Mutating a nanobody against human NXNL2

The target was human nucleoredoxin-like protein 2 (NXNL2): MVDILGERHLVTCKGATVEAEAALQNKVVALYFAAARCAPSRDFTPLLCDFYTALVAEARRPAPFEVVFVSADGSSQEMLDFMRELHGAWLALPFHDPYRHELRKRYNVTAIPKLVIVKQNGEVITNKGRKQIRERGLACFQDWVEAADIFQNFSV

The starting nanobody, numbered sequentially along its chain, was: QLQLVESGGGLVQPGGSLRLSCEASGFTFSDYAMGWYRQAPGKQRELVAFITSGGSTNYADSVKGRFTISRDNAKNTVYLQMNSLRPEDTAIYYCAAGEYTIEWDSGKYEVTYDYWGKGTPVTVSS

Backbone model:
């Protein structure tokens, strides 16, 4: 993720800060554009949470996968409450990081929720991550990890 | 594979009622927004009603108060209850499944329908 998130910091739902490079290295990254007051975002977020938990949090061999939430919320508190209520144990750009707007523009995100799956260099694997998860479940990750040229054992 | 099958259409007198059903197979029904559309001869297909995966509903003005959309996720089925039918309700009724989003700048719903049924005809005639 050097090209798009390299030297930035990310946050957890508990407010802990991590370095993006260390957290995202050698992983398939899902950029999740969403907001707490967006009903479609609230409807989809639990499905993404189940997907992430199965691949990463509760897997015997965690998959090389991470989610970075890019909030379209109106306040830091709305963002944090949304993450605590519905999100999985993934990461987010800090609310006050203006790079949230740069990522929206870079990936041409005009409507939310949007799930964009990217390689380490920021190249799009698919911008239809929501549809693929909904239709194929965990099986869609095999296509993503293959497209990213990541060869790591994991359980699904 | 991924299929939507409508049923319940037919011939009915003005003021009558019909209940349309649309059964989904081959995908996770509960995660989709579902809609009913209709197309009268010589006209464009138009929205009748949609229901989000979370259960929120939206209706065309022409059917508000007369039609009710509902879903039963356990049966993978969406319904359209049509009451107080009028001759102008005559059309082929299509079930559709898709994604819904909110436009970032306007806050308006957008729905993109990926799957359509073959339609069930409804005729309202005296």
């Amino acid at each position: 993720m050097v090209d798009i998130l390299g030297e930035r910091h990310l946050v957890t739902c508990k407010g802990a800060t991590v370095e993006a490079e260390a957290a995202l290295q050698n992983k398939v990254v899902a950029l999740y554009f969403a907001a707490a007051r967006c009903a479609p975002s609230r409807d989809f977020t639990p499905l993404l949470c189940d997907f992430y938990t199965a691949l990463v949090a509760e897997a015997r061999r965690p998959a090389p996968f991470e989610v970075v939430f890019v909030s379209a919320d109106g306040s830091s508190q709305e963002m944090l409450d949304f993450m605590r209520e519905l999100h999985g144990a993934w990461l987010a750009l800090p609310f006050h990081d203006p790079y949230r707007h740069e990522l929206r523009k870079r990936y041409n995100v005009t409507a939310i929720p949007k799930l964009v799956i990217v390689k380490q260099n920021g190249e799009v694997i698919t911008n239809k991550g929501r549809k693929q998860i909904r239709e194929r479940g965990l099986a869609c990750f095999q296509d993503w990890v293959e497209a990213a040229d990541i060869f790591q054992n994991f359980s699904v | 594979q991924l299929q939507l099958v409508e049923s319940g259409g037919g011939l009915v007198q003005p003021g009558g009622s019909l209940r349309l059903s649309c059964e989904a197979s081959g995908f996770t029904f509960s995660d989709y927004a579902m809609g009913w559309y209709r197309q009268a001869p010589g006209k464009q297909r138009e929205l009748v009603a949609f229901i989000t995966s979370g259960g929120s509903t939206n209706y065309a003005d022409s059917v508000k108060g007369r039609f009710t959309i509902s879903r039963d996720n356990a049966k993978n089925t969406v319904y359209l209850q049509m009451n107080s039918l009028r001759p102008e309700d005559t059309a082929i009724y299509y079930c559709a499944a898709g994604e819904y989003t909110i436009e970032w700048d306007s806050g308006k719903y957008e729905v993109t329908y990926d799957y359509w049924g073959k339609g069930t005809p409804v005729t309202v005639s005296s």

All structures and binding effects described here were predicted by computation, and none was measured in an experiment.

The first variant carried Ser56→Arg in the binder's CDR2, and the predicted consequence was roughly unchanged binding. Serine had made no lasting contact, whereas arginine lay against target Ala39. Elsewhere, binder Asp31 gained a salt bridge to target Arg130, but binder Tyr32 and Glu99 lost their packing against target Arg134. Gains and losses may have cancelled, and the starting design remained the incumbent.

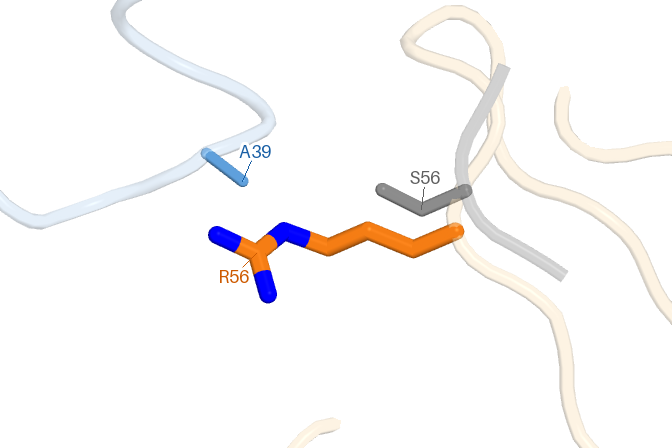
Ser56→Arg is shown beside target Ala39, with the old side chain gray, the new one orange and the target blue. Only one of the repeated predictions is pictured each time, with dashes for its possible hydrogen bonds; a bond that most other predictions lack is treated as absent in the text.

Introduced into CDR3, Asp105→Pro was a predicted improvement. Aspartate had formed a salt bridge with target Arg104, while proline had no stable partner, so the contacts did not explain the gain. Proline restricts the backbone and may have favored a useful loop shape. This variant became the incumbent.

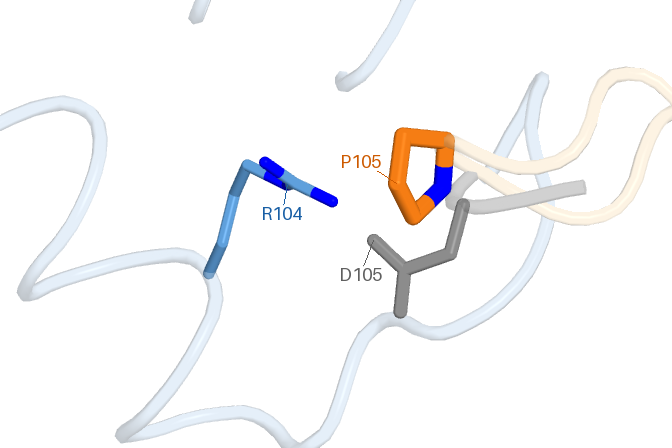
Asp105→Pro is shown with target Arg104.

Following Ser53→Met, Pro105→Asp and Lys108→Ser, the target was predicted to be bound less well than by the incumbent. In CDR2, methionine pressed against target Asp43, which serine had only grazed; positions 105 and 108 stayed free of persistent contacts. A greasy side chain beside a carboxylate could have been costly, as could losing the proline. None of the three was kept.

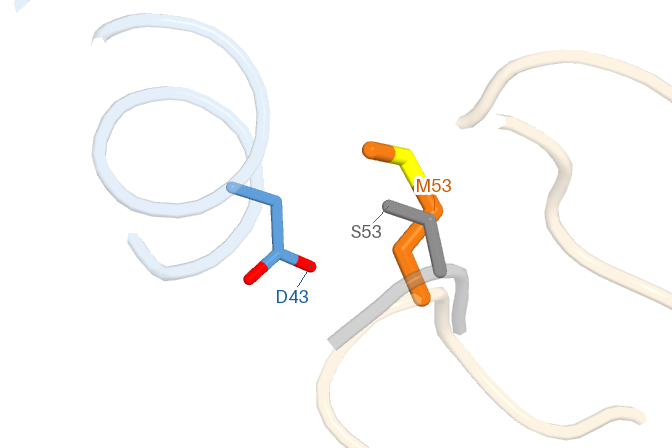
Ser53→Met is shown with target Asp43.

The computed consequence of combining Pro105→Asp, Lys108→Ser and Thr112→Tyr was greatly weakened binding. None of these CDR3 positions had engaged the target in the incumbent, and the variant could not be placed reliably, leaving no contacts to explain the loss. It was discarded.

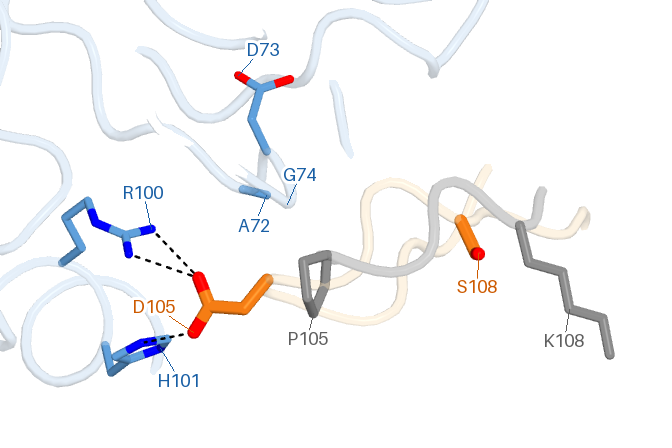
Pro105→Asp and Lys108→Ser are shown with the old binder laid onto the new pose, near target Ala72, Asp73, Gly74, Arg100 and His101.

Introduced alone, Lys108→Ser was a large improvement in predicted binding. Neither residue held onto the target, but in CDR1 Asp31 gained packing against target Phe44 and salt bridges to target Arg130 and Arg134. The effect appeared indirect; perhaps shedding a positive charge suited a site rich in arginine. This variant became the incumbent, showing that a useful mutation had been hidden within the two preceding combinations.

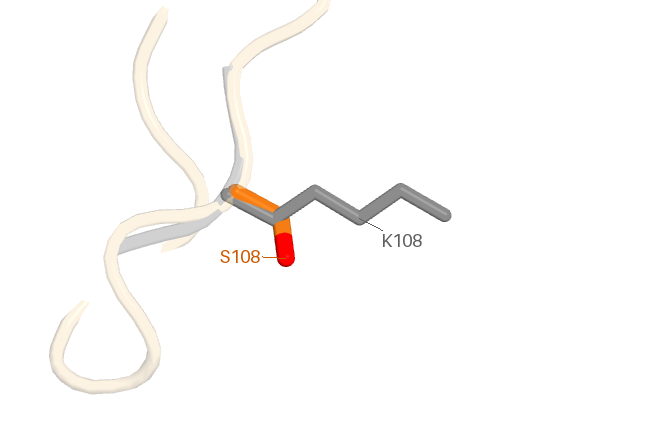
Lys108→Ser is shown with no target residue near enough to draw.

Following Pro105→Asp and Glu110→Gln, modelled binding was far worse than the incumbent's. Position 105 lost a faint touch on target Arg104, while position 110 still skimmed target Ala111. Binder Phe27 and Thr28 picked up contacts around target Arg134, but binder Asp31 lost all three of its new interactions, which may have mattered more. The incumbent stayed.

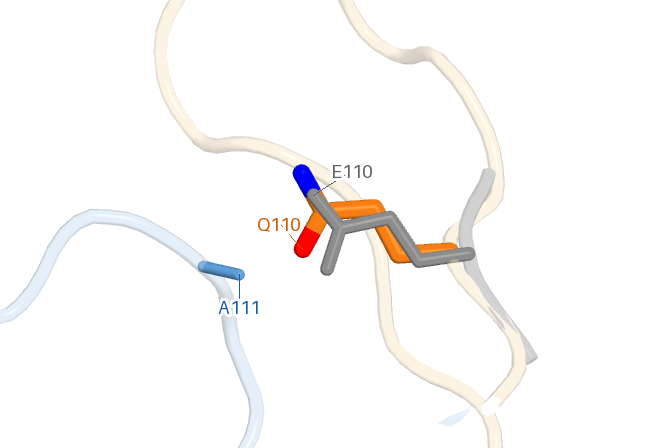
Glu110→Gln is shown with target Ala111.

Pairing Glu103→Ile with Pro105→Asp probably weakened binding, according to the prediction. Like glutamate, isoleucine only brushed target Thr110 and Ala111, so its hydrophobic surface apparently found little to cover. Binder Asp105 had no steady partner, and binder Trp104 traded packing on target Ala35 for target Val109. The pair was not adopted.

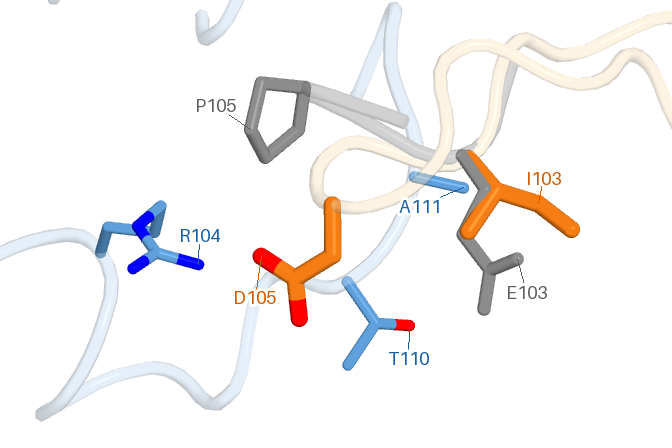
Glu103→Ile and Pro105→Asp are shown with target Arg104, Thr110 and Ala111.

Introduced together, Glu103→Thr, Pro105→Asp and Glu110→Tyr were a large predicted setback. Threonine remained peripheral, aspartate restored the salt bridge to target Arg104, and tyrosine made fuller contact with target Ala111. However, binder Thr101 lost its packing against target Ile112, and binder Trp104 again changed partners. The new contacts may have come at the expense of the fit of CDR3, and the variant was dropped.

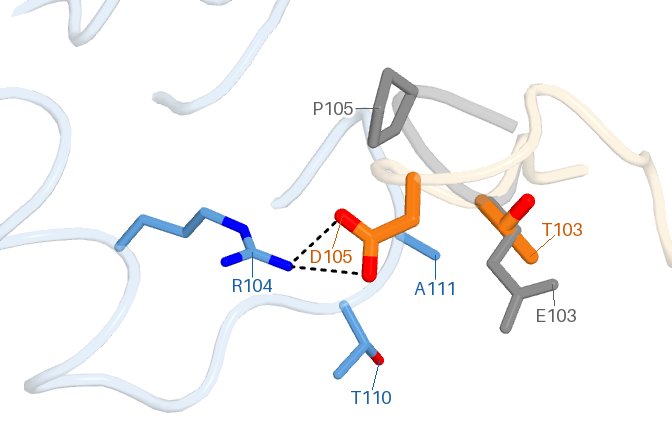
Glu103→Thr and Pro105→Asp are shown with target Arg104, Thr110 and Ala111.

Following Phe27→Tyr, Ser30→Arg and Ile102→Met, the target was expected to be bound better than by the incumbent. In CDR1, tyrosine rested against target Glu135, where phenylalanine had made no regular contact. Serine had scarcely reached target Leu47 and Arg134, whereas the longer, positive arginine lay against that leucine and formed a salt bridge with target Asp50. In CDR3, methionine preserved isoleucine's packing on target Cys38 and Pro40 and its backbone hydrogen bond with target Ile112. Binder Tyr100 also gained a hydrogen bond to target Asp43. No single mutation could be credited, and all three passed into the new incumbent.

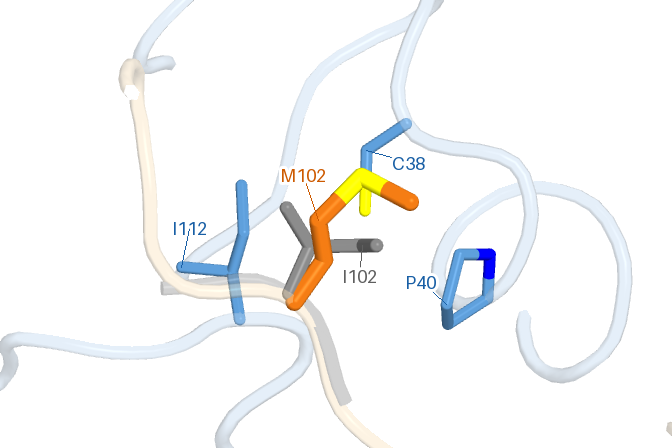
Ile102→Met is shown with target Cys38, Pro40 and Ile112.

The predicted consequence of Tyr32→Lys with Tyr100→His was much weaker binding. Binder Tyr32 had leaned on target Arg134 and hydrogen-bonded to target Glu135. Binder Tyr100 had covered target Pro40 and Asp43, with hydrogen bonds to that aspartate and, through its backbone, to target Arg130. No trustworthy arrangement emerged for the variant. Lysine lacks a ring and histidine has less reach than tyrosine, so either could have disrupted these contacts. Both tyrosines were retained.

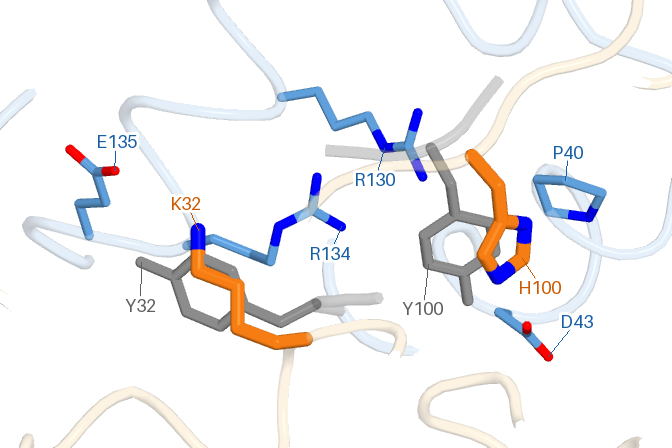
Tyr100→His and Tyr32→Lys are shown with target Pro40, Asp43, Arg130, Arg134 and Glu135.

Introduced into this incumbent, Ser56→Arg and Pro105→Asp were a slight setback for computed binding. Position 56 found no partner, while aspartate again paired with target Arg104. Binder Tyr27 made additional contacts, but binder Tyr100 lost its hydrogen bond to target Asp43. The result fitted the earlier preference for proline over this salt bridge, and neither mutation was carried forward.

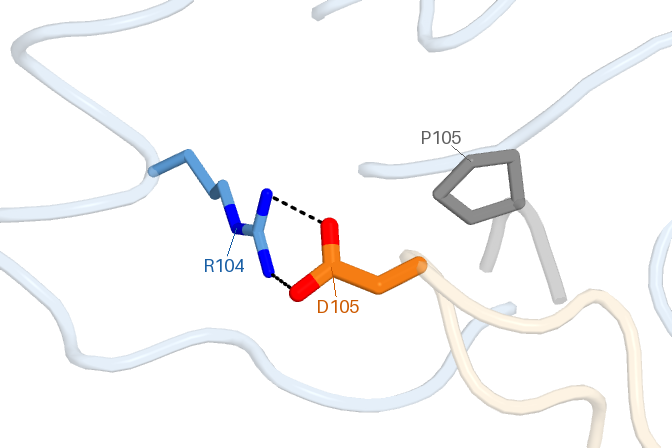
Pro105→Asp is shown with target Arg104.

Following Ser53→Tyr, the target was predicted to be bound about as well as before. Despite its size, tyrosine only grazed target Asp43, as serine had. Binder Tyr27 lost its contact with target Glu135 at no evident cost, and the incumbent stood.

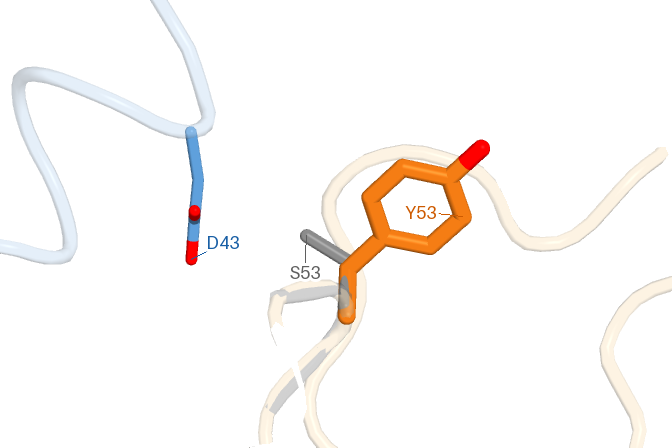
Ser53→Tyr is shown with target Asp43.

The modelled consequence of Glu103→Val was essentially preserved binding. Both side chains made only glancing contact with target Thr110 and Ala111, suggesting that the charge here contributed little. Glutamate was kept.

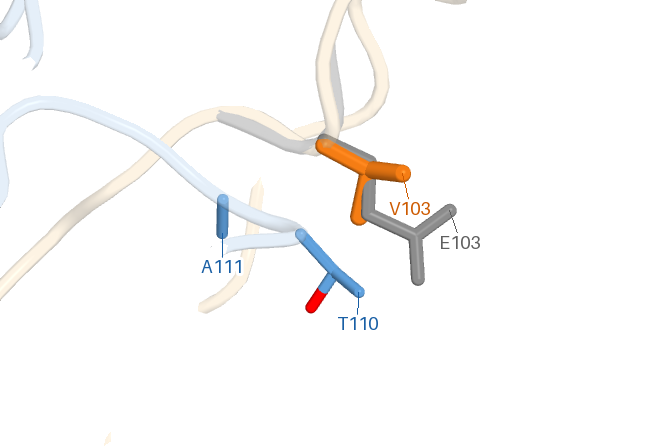
Glu103→Val is shown with target Thr110 and Ala111.

Introduced as a pair, Ser53→Tyr and Tyr115→Val were a setback for predicted binding. Binder Tyr115 had both packed against and hydrogen-bonded to target Glu135; valine, short and without a hydroxyl, did neither. Position 53 lost its light touch on target Asp43, and binder Arg30 lost its salt bridge to target Asp50. Because Ser53→Tyr alone had been neutral, Tyr115→Val was the likelier cause. The pair was rejected.

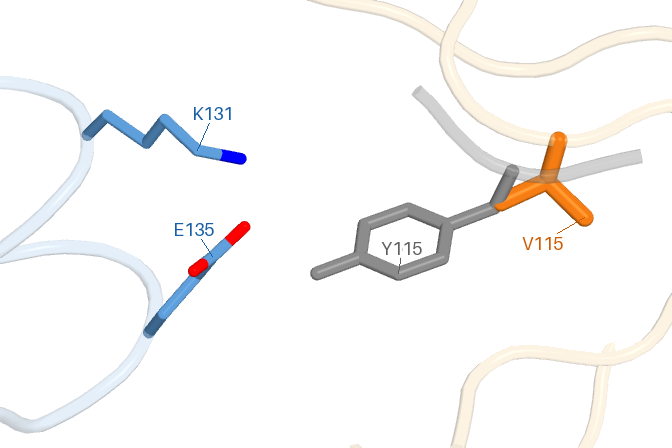
Tyr115→Val is shown with target Lys131 and Glu135.

The best design overall carried Phe27→Tyr, Ser30→Arg, Ile102→Met, Asp105→Pro and Lys108→Ser. It had a confidently modelled interface and was predicted to bind far better than the starting nanobody.

Its sequence was: QLQLVESGGGLVQPGGSLRLSCEASGYTFRDYAMGWYRQAPGKQRELVAFITSGGSTNYADSVKGRFTISRDNAKNTVYLQMNSLRPEDTAIYYCAAGEYTMEWPSGSYEVTYDYWGKGTPVTVSS

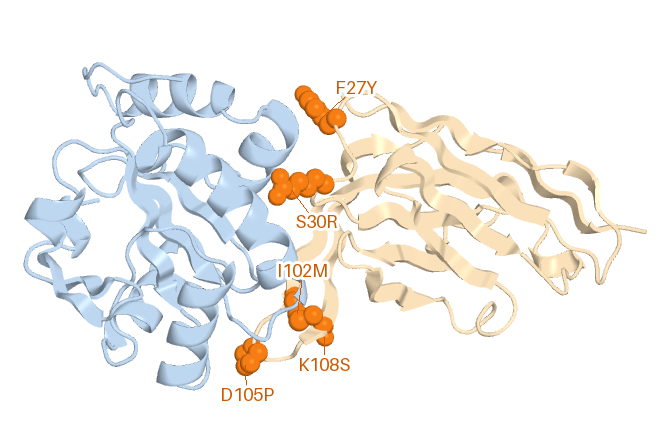
The whole final complex is shown with the target pale blue, the binder pale orange and the side chains that differ from the start as orange spheres.

The predictions favored a binder that met target Arg130 and Arg134 with acidic side chains at positions 31 and 99, and target Glu135 with hydrogen-bonding tyrosines at 32 and 115. Binder Tyr27 and Arg30 extended this surface, although they were favored only as a group with Met102. In CDR3, Tyr100 covered target Pro40 and Asp43, a hydrophobic residue at 102 lay on target Cys38 and Pro40, and Trp104 packed broadly nearby, while the loop's backbone hydrogen-bonded to target Thr110 and Ile112.

The predictions also favored proline at binder position 105 and serine at 108, though neither gripped the target, whereas single mutations at 53, 56 and 103 brought no gain. They disfavored restoring Asp105 and the combinations that replaced binder Glu110, Tyr115, or Tyr32 and Tyr100 together.